The target is the large ribosomal subunit protein bL12 C-terminal domain-containing protein from Streptomyces.

Target sequence: MDMALLFLFPLLGLLAWNIESRIERVNRKVSRLERKIDLILDQLGLQEENPELARIADLARTGQKIKAIKAYREFTGEGLAEAKNAVERLATRA

Starting antibody Fv, with each chain numbered sequentially: VH: EVQLQQSGTVLARPGTSVKMSCKASGYTFTGYQIHWVKQRPGQGLEWIGSIYPKNGVTNYKQKFKGKAKLTAVTSASTAYMEVNSLTNEDSAVYYCTREGDYVDFGYWGQGTLVTVSA VL: DIQMTQTTSSLSASLGDRVTIGCRASQDLRIYVNWYQQKPDGAVRLLIYYSSKLESGVPSRFSGSGSGTHFSLTISNLEQEDIGTYFCHQDWYTEDTFGSGTKLEIK

All structures and binding effects described here are predicted by computation and have not been measured.

## Candidate 1: heavy 99

Heavy Glu99→Asp, in CDR-H3, outperforms the starting design in silico. The shorter side chain keeps its negative charge and still rests against target Ile66. Elsewhere, heavy Gln33 gains contact with target Gln64, and light Tyr32 forms a hydrogen bond to target Arg73, suggesting that the smaller residue lets the loops settle more closely. This candidate becomes the template.

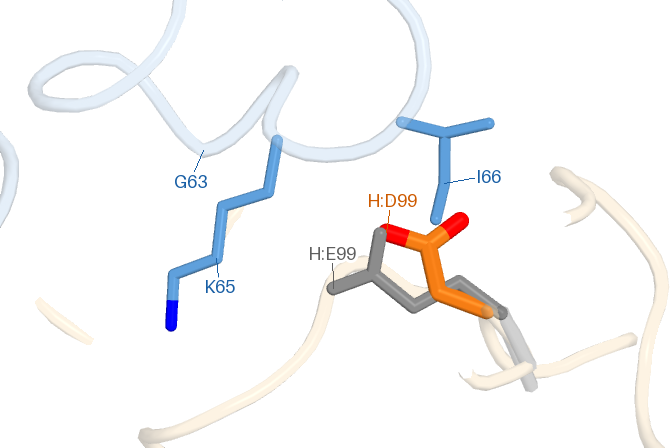
Heavy Glu99→Asp near target Gly63, Lys65 and Ile66, with the old side chain in gray, the new one in orange and target residues in blue. In every panel, a dashed line is a polar contact in that particular model; the discussion ignores those that don't recur across predictions.

## Candidate 2: light 32

Light Tyr32→Pro, in CDR-L1, ranks far lower than the template. The tyrosine lies against target Lys70 and Glu74 and hydrogen-bonds to Arg73 and Glu74, whereas the variant yields no reliable pose. Proline has neither the aromatic face nor the hydroxyl, and it may also distort the loop.

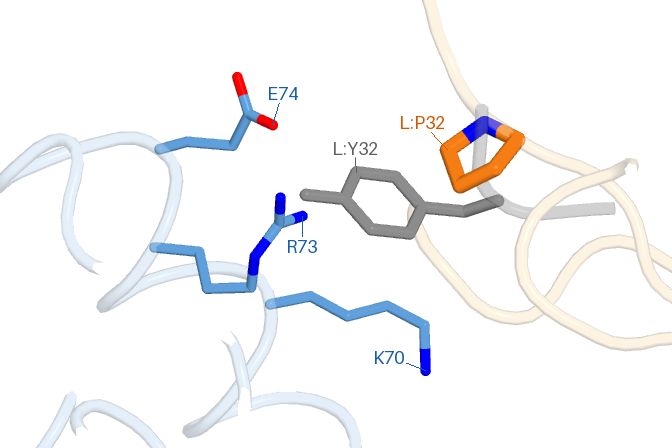
Light Tyr32→Pro overlaid on the template's pose, with target Lys70, Arg73 and Glu74.

## Candidate 3: light 30

Light Arg30→His, also in CDR-L1, is predicted to bind much worse. Arginine forms a salt bridge with target Glu74, which the shorter, mostly neutral histidine only grazes. The pose shifts, and the heavy chain loses its contacts with target Lys65 and Lys84. The salt bridge probably helps hold the whole Fv in position.

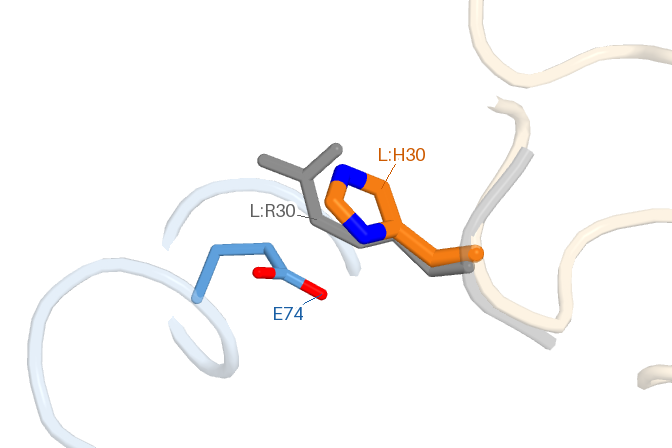
Light Arg30→His beside target Glu74.

## Candidate 4: light 30, 31 and 91

Light Arg30→Tyr and Ile31→Trp in CDR-L1, together with light Asp91→Ile in CDR-L3, underperform severely in silico. In the template, Arg30 pairs with target Glu74, Ile31 brushes target Arg73, and Asp91 pairs with target Lys70 while its backbone hydrogen-bonds to target Lys67. The variant cannot be placed with confidence. Replacing charged partners with uncharged side chains is a plausible cause, although no single mutation can be blamed.

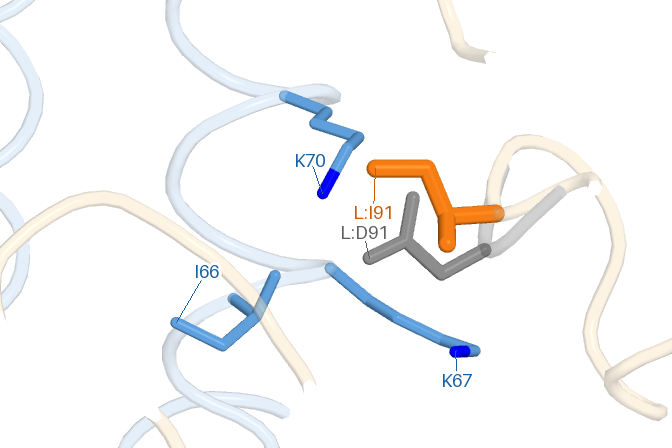
Light Asp91→Ile overlaid on the template's pose, with target Ile66, Lys67 and Lys70.

## Candidate 5: light 32

Light Tyr32→His is expected to hurt binding. Histidine retains the contact with target Lys70 and the hydrogen bond to Glu74, but loses the packing against Glu74 and the bond to Arg73. Light Trp92 picks up target Ala71, while heavy-chain contacts with target Thr62 and Lys84 fall away. Along with the proline result, this suggests that the position needs tyrosine's larger ring and longer reach.

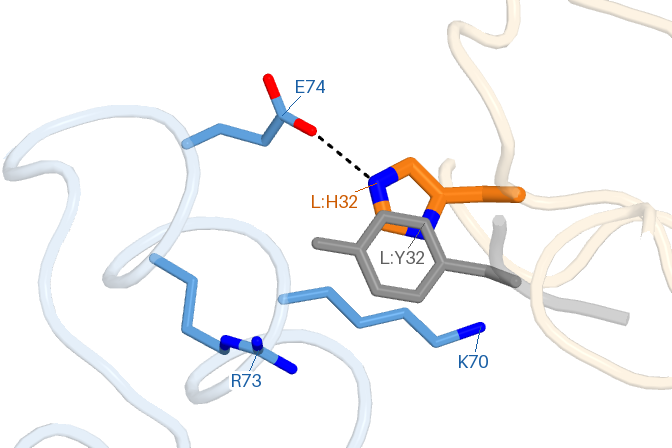
Light Tyr32→His among target Lys70, Arg73 and Glu74.

## Candidate 6: heavy 103

Heavy Val103→Tyr, in CDR-H3, is computed to be unfavorable. Both residues make only glancing contact with target Ile66, so the contacts do not explain the decline. The larger ring may be hard to accommodate within the loop.

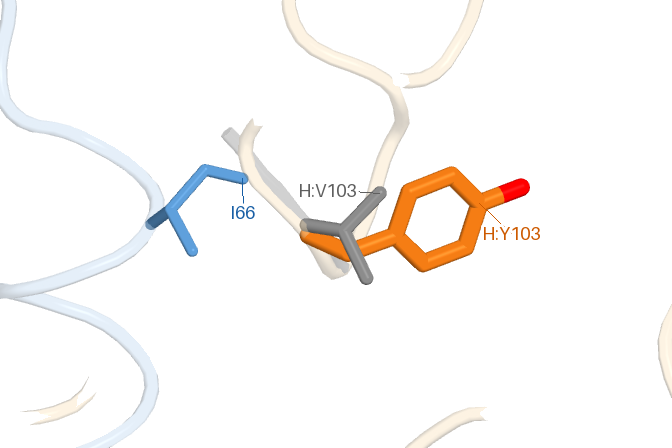
Heavy Val103→Tyr near target Ile66.

## Candidate 7: heavy 31

Heavy Gly31→Asp, in CDR-H1, ranks about level with the template and is not kept. This position hydrogen-bonds to target Lys65 through its backbone, which either residue can do. The added carboxylate forms no salt bridge.

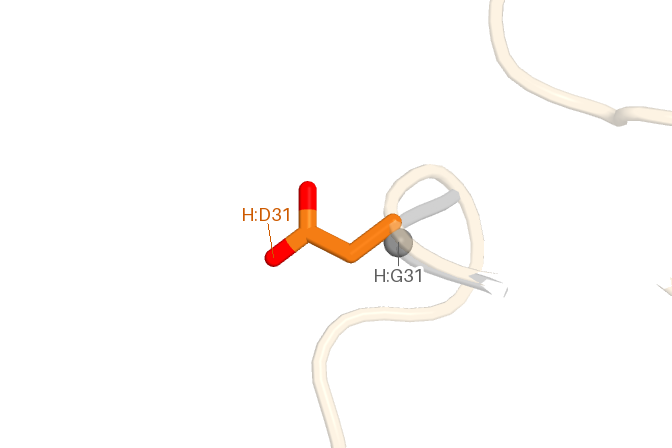
Heavy Gly31→Asp, with no target residue close enough to be drawn.

## Candidate 8: light 92

Light Trp92→Phe, in CDR-L3, is predicted to bind better and becomes the template. Phenylalanine lies against target Lys70 and Glu74 as tryptophan does, so a single ring appears sufficient to cover the aliphatic parts of these side chains. The contacts do not account for the gain, since the heavy chain loses its interactions with target Lys65 and Lys84.

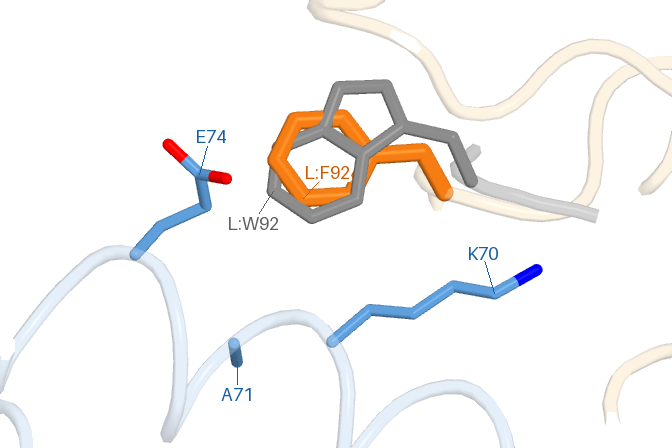
Light Trp92→Phe beside target Lys70, Ala71 and Glu74.

## Candidate 9: heavy 34, light 93 and 94

Heavy Ile34→Met in CDR-H1, combined with light Tyr93→Phe and Thr94→Ser in CDR-L3, leaves predicted binding essentially unchanged. Heavy position 34 has no consistent target contact, and both light positions only skim target Lys67 before and after. These conservative mutations appear too peripheral to matter, and the template is retained.

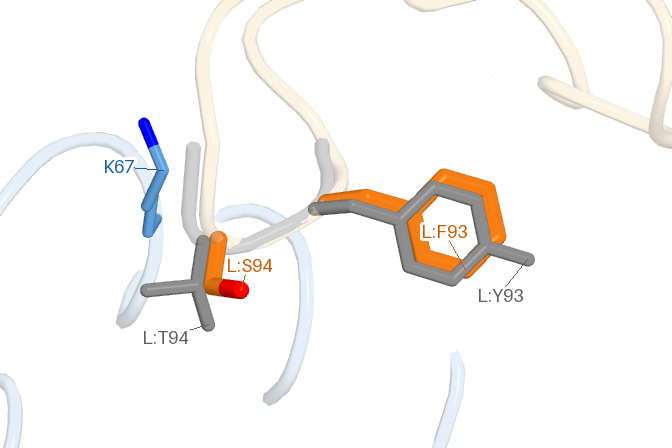
Light Tyr93→Phe and Thr94→Ser near target Lys67.

## Candidate 10: heavy 34

Heavy Ile34→Met alone is computed to be neutral. Neither hydrophobic side chain engages the target steadily, consistent with a position that mainly supports the antibody's own fold. Isoleucine stays.

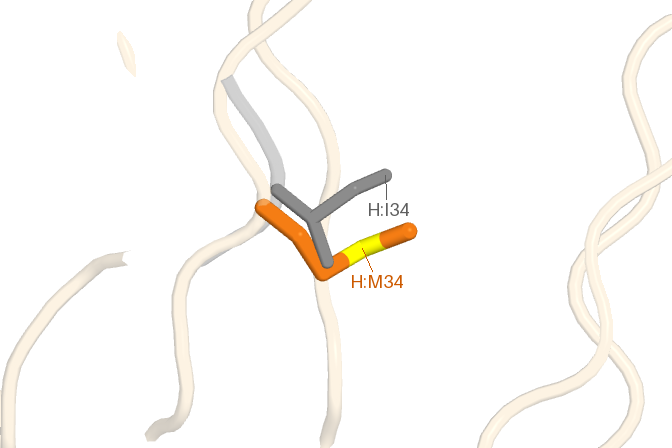
Heavy Ile34→Met, with no target residue near enough to show.

## Candidate 11: heavy 104, light 50 and 94

Heavy Asp104→Glu in CDR-H3, light Tyr50→Val in CDR-L2 and light Thr94→Ser in CDR-L3 together rank higher than the template. Glutamate preserves the salt bridge with target Lys67, and its longer chain adds packing against Ile66 and Lys67. Light position 50 exchanges contact with target Lys70 for contact with Leu80, a natural hydrophobic partner for valine. Serine, like threonine, remains marginal to target Lys67.

The heavy chain also regains target Lys65 and Lys84, although heavy Gln33 loses target Gly63. The benefit cannot be assigned to any one mutation, and all three pass into the new template.

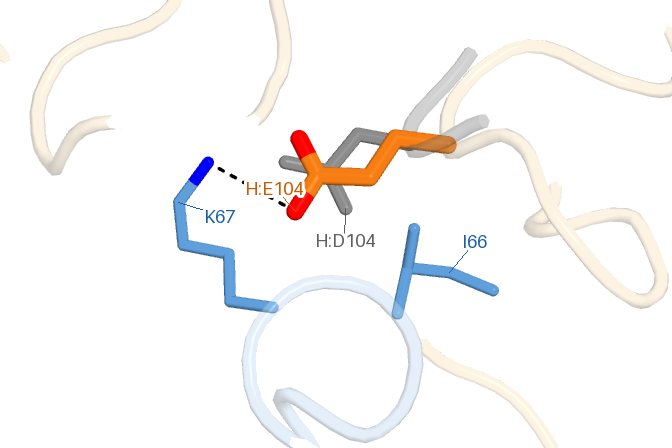
Heavy Asp104→Glu beside target Ile66 and Lys67.

## Candidate 12: light 53

Light Lys53→Thr, in CDR-L2, performs about as well as the template in silico. The long lysine side chain reaches target Leu80, while threonine makes no lasting contact. That interaction therefore seems dispensable, but removing it brings no advantage and lysine stays.

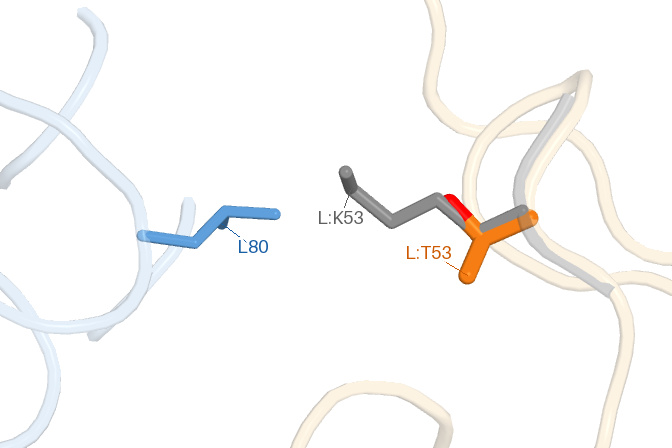
Light Lys53→Thr near target Leu80.

## Candidate 13: heavy 57

Heavy Val57→Ala, in CDR-H2, is expected neither to help nor to hurt. Alanine still meets target Thr62, and heavy Gln33 recovers its contact with target Gly63. Valine's extra methyl groups apparently contribute little, and the template is unchanged.

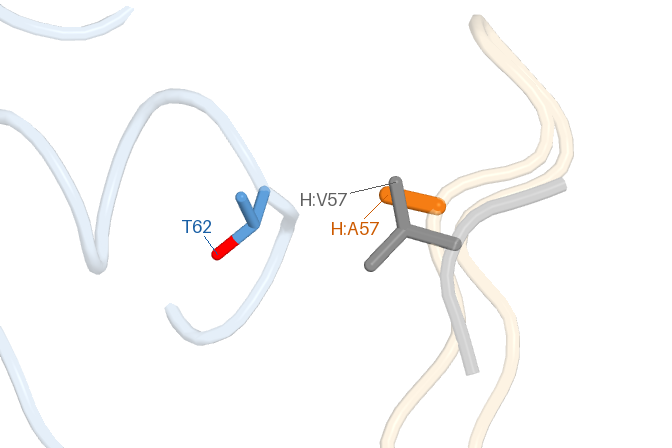
Heavy Val57→Ala beside target Thr62.

## Candidate 14: heavy 34 and 55, light 93

Heavy Ile34→Met, heavy Asn55→Thr in CDR-H2 and light Tyr93→Phe together rank alongside the template and are not adopted. Threonine loses the hydrogen bond that asparagine makes to the backbone of target Arg61, which suggests that this bond is not critical. Heavy position 34 still has no steady contact, and light position 93 keeps the backbone hydrogen bond to target Lys67 seen in the current template.

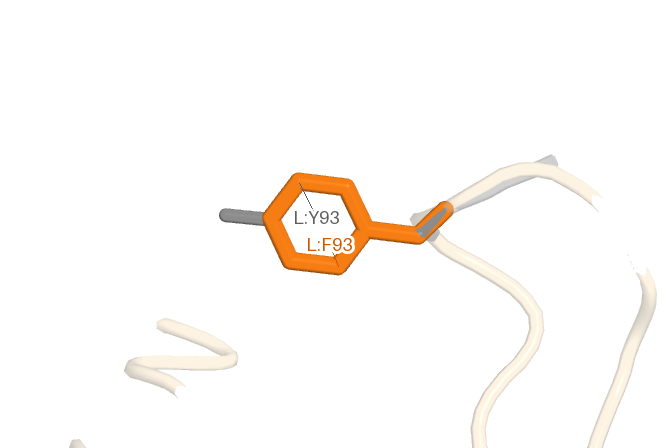
Light Tyr93→Phe, with no target residue within drawing range.

## Candidate 15: heavy 59

Heavy Asn59→Tyr, in CDR-H2, produces no appreciable change in predicted binding. Asparagine scarcely reaches target Gln64, whereas tyrosine lies against Thr62 and Gln64 and hydrogen-bonds to Thr62. Heavy Gln33 also regains target Gly63. A fuller set of contacts does not raise the ranking here, and the mutation is set aside.

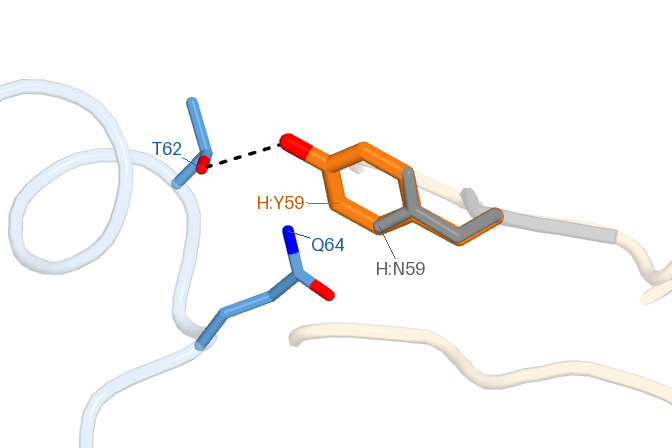
Heavy Asn59→Tyr beside target Thr62 and Gln64.

## Candidate 16: light 93

Light Tyr93→Phe on its own is predicted to bind about as well as the template. The hydrogen bond to target Lys67 comes from the backbone and survives removal of the hydroxyl, while heavy Gln33 again meets target Gly63. The hydroxyl appears unnecessary, though tyrosine is retained.

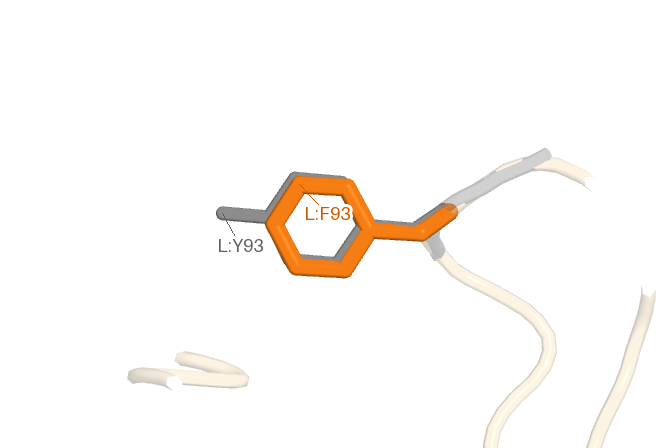
Light Tyr93→Phe, with no target residue close enough to appear.

## Candidate 17: heavy 103

Heavy Val103→Tyr, now on the current template, is computed to be strongly unfavorable. Valine lightly touches target Ile66 and Lys70. Tyrosine instead meets a different stretch of the target, hydrogen-bonding to the backbone of Arg32 and resting against Arg35 and Lys36. Heavy Gly31, heavy Gln33 and light Lys53 lose target Lys65, Gln64 and Leu80, respectively. As in candidate 6, the ring may be too bulky for this position, here with a rearranged interface as well.

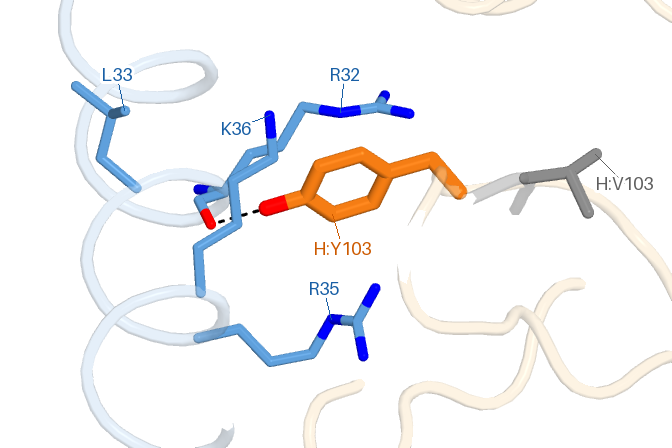
Heavy Val103→Tyr with the template overlaid on the new pose, near target Arg32, Leu33, Arg35 and Lys36.

## Candidate 18: heavy 29 and 33, light 92

Heavy Phe29→Asn and Gln33→Glu in CDR-H1, with light Phe92→Trp, rank far below the template. Position 29 has no steady target contact in either form. Heavy Glu33 adds target Gly63 to the existing Gln64 contact, and light Trp92 adds target Ala71 to Lys70 and Glu74. However, heavy Val57 loses target Thr62, and heavy Tyr102 loses its backbone hydrogen bond to target Lys70.

The return to tryptophan undoes the favorable mutation of candidate 8, and a polar residue in place of Phe29 may weaken the loop's hydrophobic support. The individual effects cannot be separated.

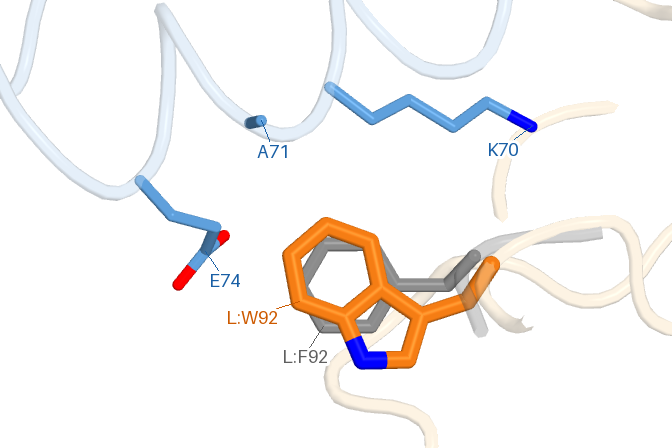
Light Phe92→Trp beside target Lys70, Ala71 and Glu74.

## Final design

Candidate 11 is the best design overall and is predicted to bind far better than the starting Fv, with moderate confidence in the modelled interface. It carries heavy Glu99→Asp and Asp104→Glu, and light Tyr50→Val, Trp92→Phe and Thr94→Ser.

Final sequence: VH: EVQLQQSGTVLARPGTSVKMSCKASGYTFTGYQIHWVKQRPGQGLEWIGSIYPKNGVTNYKQKFKGKAKLTAVTSASTAYMEVNSLTNEDSAVYYCTRDGDYVEFGYWGQGTLVTVSA VL: DIQMTQTTSSLSASLGDRVTIGCRASQDLRIYVNWYQQKPDGAVRLLIYVSSKLESGVPSRFSGSGSGTHFSLTISNLEQEDIGTYFCHQDFYSEDTFGSGTKLEIK

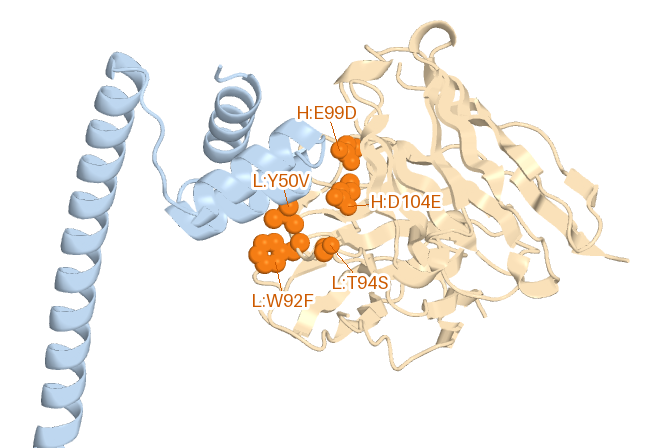
The final complex, with the target in pale blue, the binder in pale orange and side chains that differ from the start as orange spheres.

## What the target wants

The predictions favor charge complementarity along the target helix that carries Lys67, Lys70 and Glu74. Acidic residues at heavy 104 and light 96 pair with Lys67, light Asp91 pairs with Lys70, and light Arg30 pairs with Glu74. Of these, only the arginine is replaced on its own, at a large predicted cost. Light 32 favors tyrosine, which combines packing with hydrogen bonds to target Arg73 and Glu74.

Around these anchors, the predictions favor closely fitting side chains: aspartate over glutamate at heavy 99 beside target Ile66, phenylalanine over tryptophan at light 92, and valine over tyrosine at heavy 103. Target Leu80 offers a hydrophobic surface for heavy Tyr102 and light Val50, although the valine, like heavy Glu104, is supported only as part of a combination.

The mutations tried at heavy 31, 34, 55, 57 and 59 and light 53 and 93 make little predicted difference, even when they add contacts. The changes to avoid are removing the charged partners of the target helix, replacing light Tyr32 with histidine or proline, and placing a bulky ring at heavy 103.